Client: The target is a Chitinophaga RNA polymerase sigma-70 factor.

Target sequence: MHTEKDDLVKAVAKGNIKAFNQLFEEFYAPLFYYSYNLVQDKEEAKDIVLTALYKGWERREQFLQYQHIKSFLYLVVRNAGLNFLKKEQHSATRMQELSLTAELHTQEDDYLATEAEVLKKVFKAIDELPKKCREVFKLSYLENKSVQEIADLLQITPSNVSAQRHRALSLLRLALAESPFALLYLYIHIIGH

Starting minibinder: SEELKELKKELKKAAREFIRLYREVRRKESEGEEITEEEKEKYQKASEKFIDLLFEKLDKSGQ

Structure prediction before any mutation:
Amino acid sequence: MHTEKDDLVKAVAKGNIKAFNQLFEEFYAPLFYYSYNLVQDKEEAKDIVLTALYKGWERREQFLQYQHIKSFLYLVVRNAGLNFLKKEQHSATRMQELSLTAELHTQEDDYLATEAEVLKKVFKAIDELPKKCREVFKLSYLENKSVQEIADLLQITPSNVSAQRHRALSLLRLALAESPFALLYLYIHIIGH
Amino acid sequence: SEELKELKKELKKAAREFIRLYREVRRKESEGEEITEEEKEKYQKASEKFIDLLFEKLDKSGQ
């Protein structure tokens, strides 16, 4: 039953391009959101993800389980994002957030292997938010806009921005209530700044 | 604010404890070891503590 994803990875290991395109389609959005949360630069995040997927293809013969290539892709994206931020001399607060992520990820490969599945659940919950609060959530936490910047951009009051953000977080709490680890990932990668 | 700084510190500590216990549960499951009721309760309490602190921080930050 769960071997279909392992079969996909085994096909990729044998050089099957169709299998890789399917894997690409599955991983692109979660990796992009993860990368963008790290670097806060849309074009850089895109480049980081495409490079990670290419490296996964280059090393395809090393992966016999879905969890192995999943962990590899997230590690490559994380390392590239940290290197980008180091070059750009980002704030101590941003580096502290990345230090927590590094601390949690460097302890076990097992932890990294479950990350993509949890992140897909988190991204699904975000995508299912009502339009207005979803938009405010993404601008606030994925694009790191201030309340005032969002208010100006969306032509709404700052009070409304704050209410929509609170509503989004309340809905995400409910949507992920049965997945405390998904809430941990939401905290670590998206909202815990 | 000093209160928010302390809350952030407690949240980080709770997140670390939760992930540590999660890893132990996952290790035992993968190796076929049985998880005691005491271990299940400890994991549940750690996850609940993390969630409570997370949303307390978000409420204070979101105003």

Consultant: All structures here are models, and the effects on binding are estimates that no experiment has tested.

Client: What does K12H, in the binder's first helix, do?

Consultant: Lys12 has no assignable contacts, since the starting design cannot be placed reliably on the target. With the change, predicted binding is far stronger, making this the running best. His12 rests against the target's Tyr187 and hydrogen-bonds to it, so a compact polar ring may help anchor the binder.

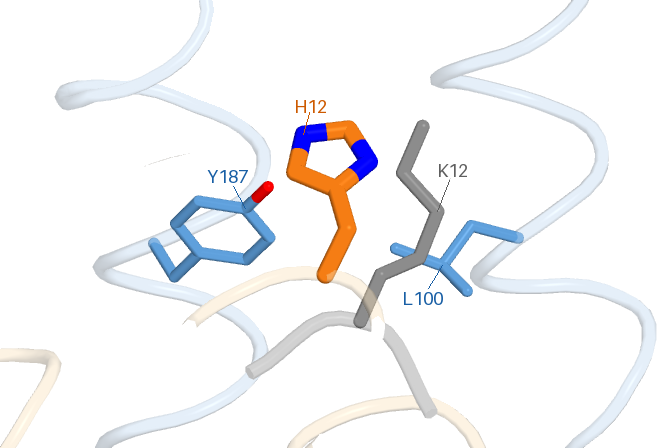
K12H beside target Leu100 and Tyr187, with the old side chain gray, the new one orange and target residues blue. Throughout, dashed lines are the polar contacts of just the one model drawn; the text counts only contacts that most of the models share.

Client: What about F18Y/Y22R, on the same helix?

Consultant: Both old residues touch the target's Phe181, and Phe18 also meets its Pro180. This is a better predicted binder, and both changes stay. Tyr18 keeps that packing, adds target Leu184 and hydrogen-bonds to the Phe181 backbone. Arg22 still touches Phe181 and forms a salt bridge with target Asp110. Either change could explain the gain.

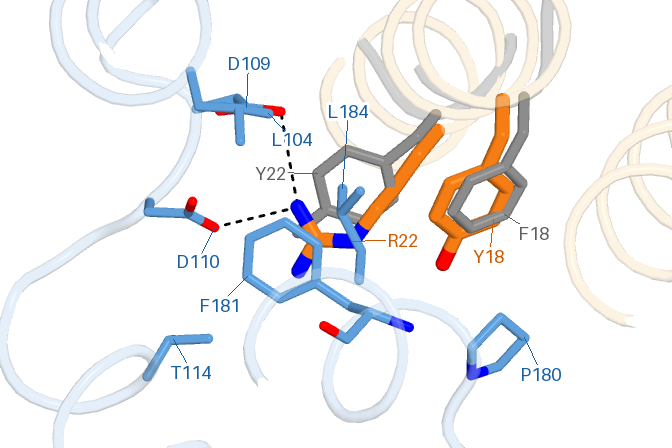
F18Y/Y22R with target Asp110, Pro180, Phe181 and Leu184.

Client: And Y18E, replacing that ring against target Pro180, Phe181 and Leu184?

Consultant: Predicted affinity is far lower, so Tyr18 stays. The binder has no reliable placement, probably because a charged carboxylate suits this nonpolar patch poorly.

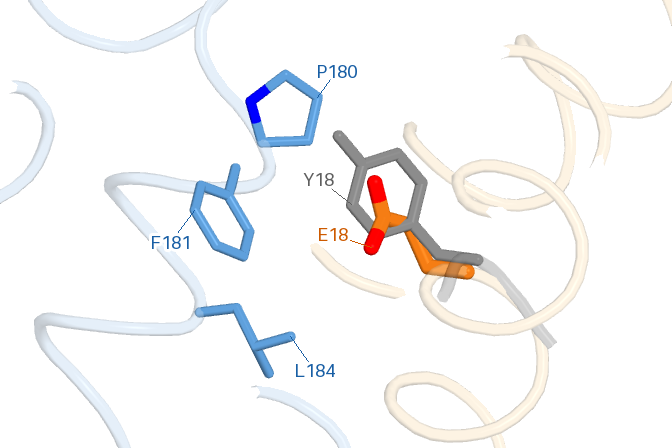
Y18E with target Pro180, Phe181 and Leu184.

Client: How does Y18L/L58F fare?

Consultant: Besides Tyr18, this replaces Leu58 in the second helix, which touches target Tyr141, Leu169 and Ile191 and hydrogen-bonds to Tyr141 through its backbone. The pair scores far below the running best and is dropped. With no dependable model of the complex, a lost ring at 18 and crowding at 58 are both possible causes.

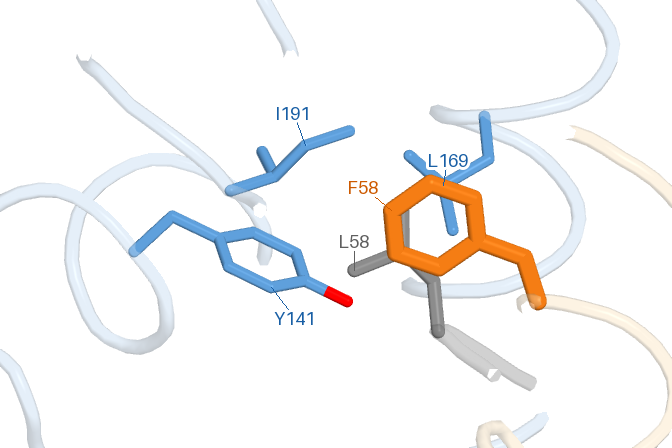
L58F with target Tyr141, Leu169 and Ile191.

Client: What happens with K57Y?

Consultant: Lys57 lies against the target's His193 and hydrogen-bonds to its backbone. Predicted binding is stronger with tyrosine, which is carried forward. Tyr57 packs against target Tyr187 instead, while binder Arg23 gains a hydrogen bond to the backbone of target Glu103. Another ring beside Tyr187 plausibly reinforces the patch that binder His12 occupies.

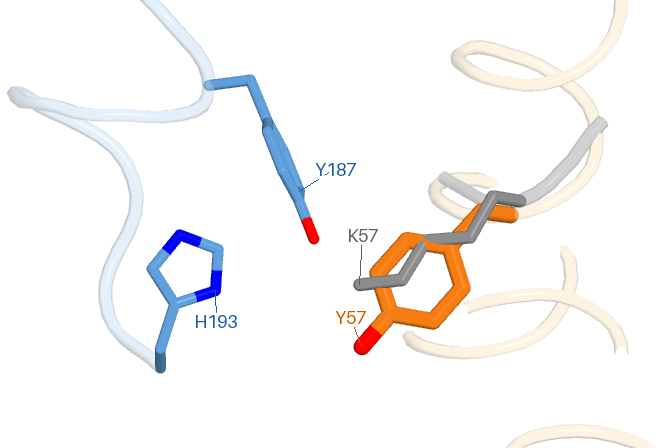
K57Y with target Tyr187 and His193.

Client: The next step is R22H/L54A.

Consultant: Arg22 touches target Phe181, and Leu54 covers target Leu183 and Tyr187. The variant is a far poorer predicted binder and is set aside. His22 retains Phe181, but Ala54 reaches only Leu183. Elsewhere, binder Phe55 gains target Leu172, and binder Arg16 stops packing against target Glu103. Uncovering Tyr187 may be costly, though neither change is tried alone.

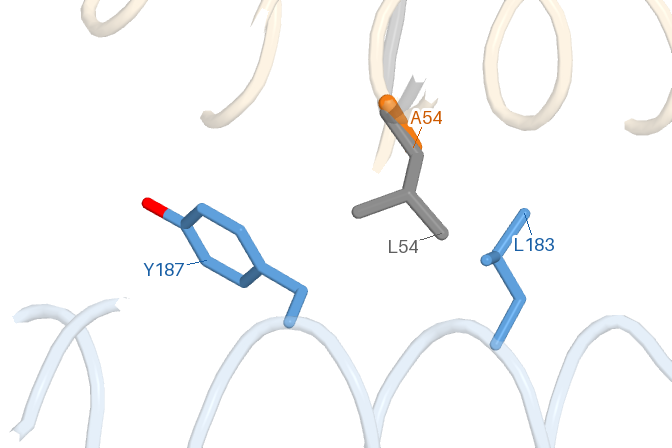
L54A with target Leu183 and Tyr187.

Client: What about R16Y/Y57D?

Consultant: Arg16 packs and forms a salt bridge with target Glu103, and hydrogen-bonds to the backbone of target Gln96; Tyr57 sits on target Tyr187. Predicted affinity is lower, so neither change is kept. Tyr16 finds no lasting partner, and Asp57 only grazes Tyr187. Lost packing at either position could be responsible.

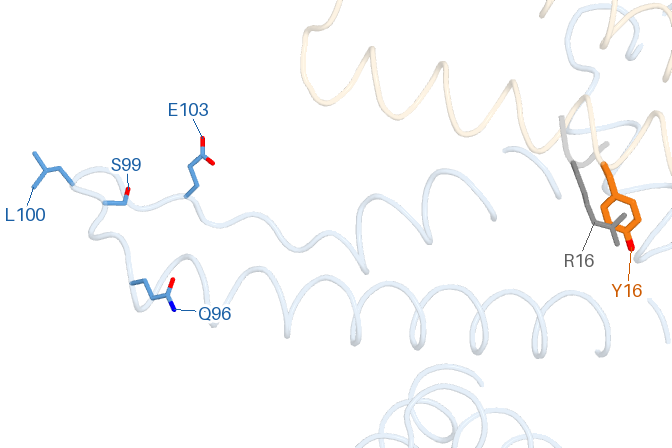
R16Y with target Gln96, Ser99, Leu100 and Glu103.

Client: And A15F, in the first helix?

Consultant: Ala15 sits against the target's Leu100. Predicted binding is much weaker with phenylalanine, so alanine stays. Phe15 meets target Leu184 instead, and binder Ile19 gains target Phe181. However, binder Tyr18 loses its hydrogen bond and Arg16 its packing against target Glu103. The bulky ring probably shifts the helix in a space suited to a methyl group.

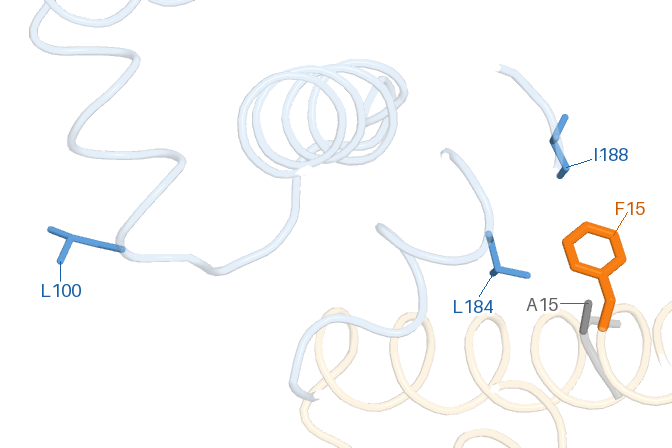
A15F with target Leu100, Leu184 and Ile188.

Client: What does R16L do, given arginine's links to target Gln96 and Glu103?

Consultant: It scores about level with the running best, which keeps Arg16. Leu16 packs against target Glu103 and Leu104, while binder Arg23 loses its hydrogen bond to Glu103. The salt bridge therefore seems dispensable, at least when nonpolar packing takes its place.

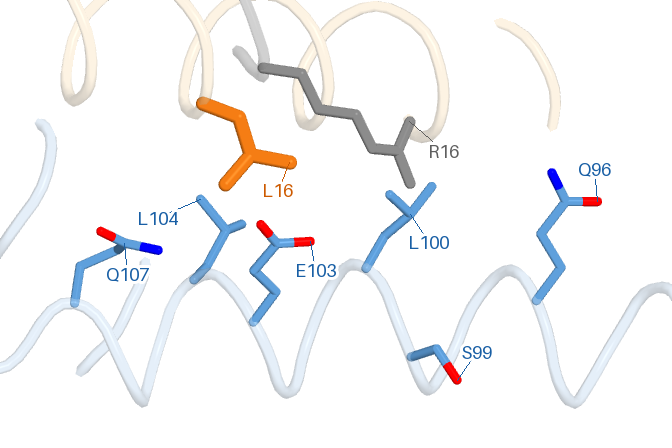
R16L with target Gln96, Leu100, Glu103 and Leu104.

Client: How about D59E, in the second helix?

Consultant: Asp59 makes a salt bridge and a backbone hydrogen bond with target Arg165, plus a hydrogen bond to target His166. Predicted affinity is essentially unchanged, and Asp59 remains. Glu59 preserves those links and adds packing against target His166 and Leu169, suggesting that the carboxylate matters more than its reach.

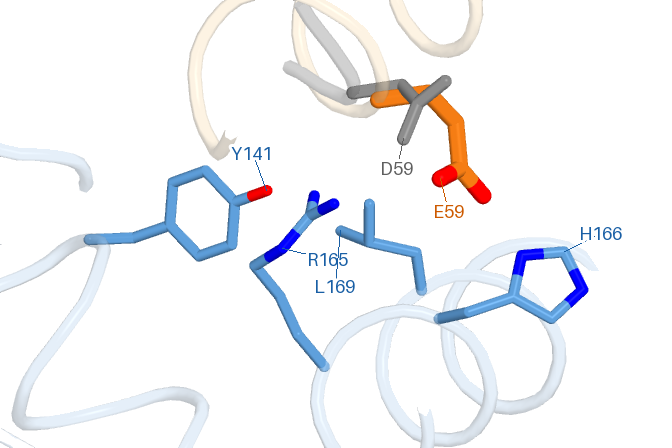
D59E with target Arg165, His166 and Leu169.

Client: And F55E?

Consultant: Phe55 lies among target Leu169, Arg173 and Leu183. Glutamate makes a much poorer predicted binder and is discarded. No convincing bound arrangement emerges. Despite the nearby arginine, this site appears to need a hydrophobic surface more than an opposite charge.

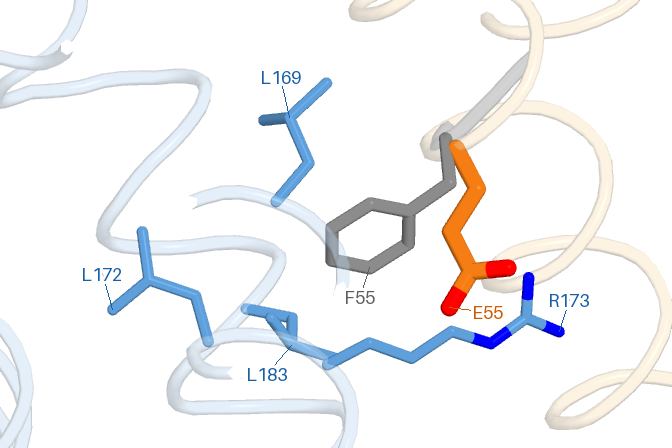
F55E laid onto the earlier design's pose, with target Leu169, Leu172, Arg173 and Leu183.

Client: What comes of F50I?

Consultant: Phe50 contacts target Leu183 and Leu184. This step scores far below the running best, so phenylalanine stays. Ile50 keeps Leu184 but trades Leu183 for target Pro180. New contacts from binder Ala15, Arg23 and Arg26 do not compensate. A shorter, branched side chain may fill this space less well than the flat ring.

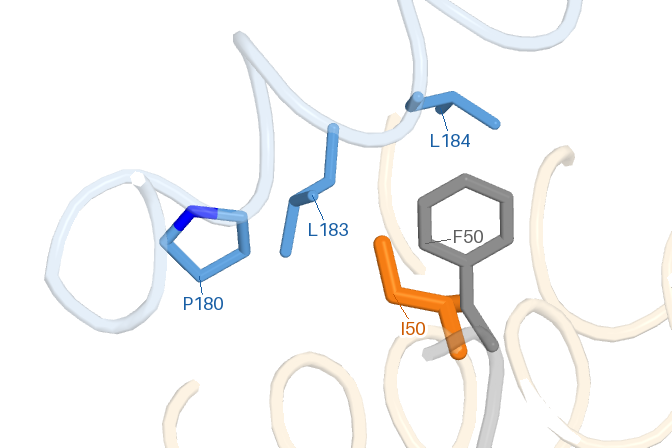
F50I with target Pro180, Leu183 and Leu184.

Client: What about R22G/G62I?

Consultant: Arg22 leans on target Phe181, and the Gly62 backbone hydrogen-bonds to target Arg165. Predicted binding is far weaker, and the pair is dropped. Ile62 packs against target Tyr141 and Arg165, and binder Phe50 and Tyr57 gain contacts. But Gly22 has no stable partner, binder Tyr18 loses Phe181, and binder Arg16 loses its packing. Glycine may loosen the first helix, though its effect is not isolated.

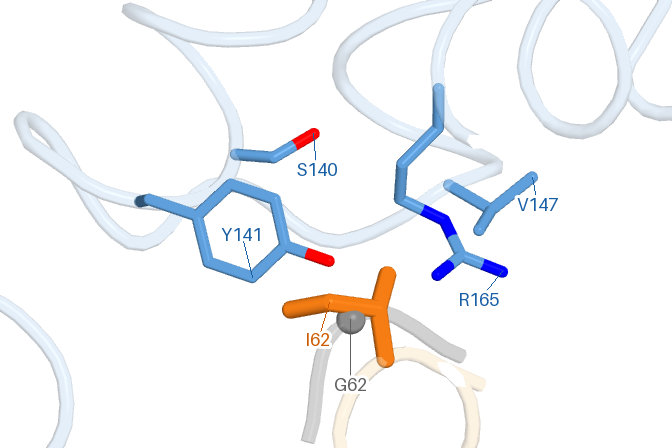
G62I with target Ser140, Tyr141, Val147 and Arg165.

Client: And F50Y/G62E, replacing the ring on target Leu183 and Leu184 and the glycine bonded to target Arg165?

Consultant: Predicted affinity is much lower, leaving the running best as it is. Tyr50 packs against target Pro180 and Leu184 and hydrogen-bonds to their backbones, while Glu62 touches target Arg165 and His166. Binder positions 50 and 54 both lose Leu183, and binder Arg23 and Leu58 lose hydrogen bonds. Leaving Leu183 echoes F50I and may matter, but Glu62 could contribute too.

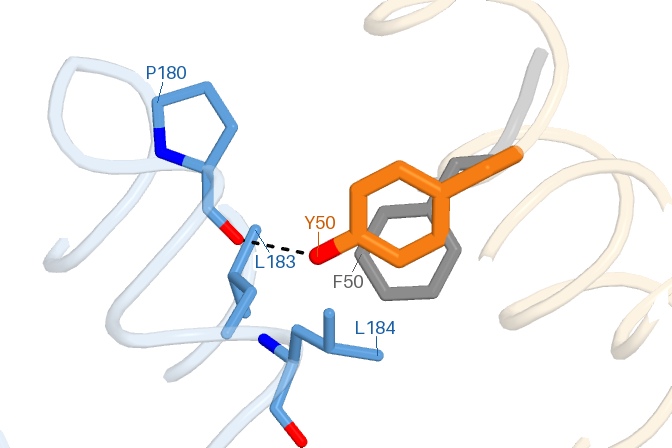
F50Y with target Pro180, Leu183 and Leu184.

Client: How does I19L/G62R fare?

Consultant: Ile19 touches target Leu184, and Gly62 has its backbone bond to target Arg165. The pair scores above the running best and replaces it. Leu19 keeps Leu184 and reaches target Glu103, Leu104, Gln107 and Phe181, with a backbone hydrogen bond to Gln107. Arg62 lies along target Tyr141 and Arg165, hydrogen-bonding to target Asn144 and the backbones of Ser140 and Gly192. Binder Phe50 gains target Pro180, while binder Arg23 loses its hydrogen bond. Broader packing at 19, polar reach at 62, or both may explain the gain.

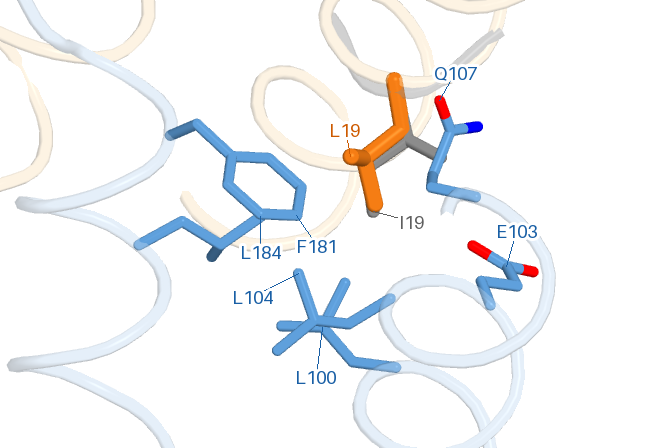
I19L with target Glu103, Leu104, Gln107, Phe181 and Leu184.

Client: Which design comes out best overall?

Consultant: The one carrying K12H/F18Y/I19L/Y22R/K57Y/G62R, whose predicted binding is far stronger than the starting design's, with a confidently modeled interface.

Its sequence: SEELKELKKELHKAAREYLRLRREVRRKESEGEEITEEEKEKYQKASEKFIDLLFEYLDKSRQ

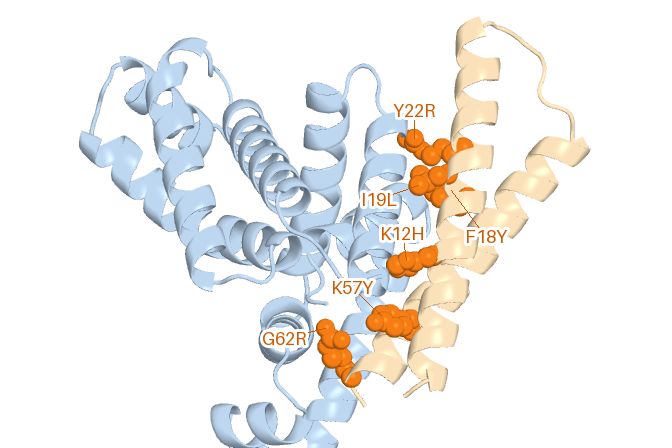
The whole final complex, with the target pale blue, the binder pale orange and side chains that differ from the start as orange spheres.

Client: So what does this target want from a binder?

Consultant: The predictions favor two helices covering a largely nonpolar surface that includes target Pro180, Phe181, Leu183, Leu184 and Tyr187. On the binder, single changes support histidine at 12 and tyrosine at 57 around Tyr187, a small side chain at 15, an aromatic ring at 18, and phenylalanines at 50 and 55. Leucines at 19, 54 and 58 and arginines at 22 and 62 are also favored, though that evidence comes from paired changes. Either acid serves at binder position 59, facing target Arg165, and position 16 accepts arginine or leucine.

The predictions argue against glutamate at 18 or 55, bulk at 15, and replacements at 50 that give up target Leu183. Added contacts seem to offer little when they come at the expense of this central packing.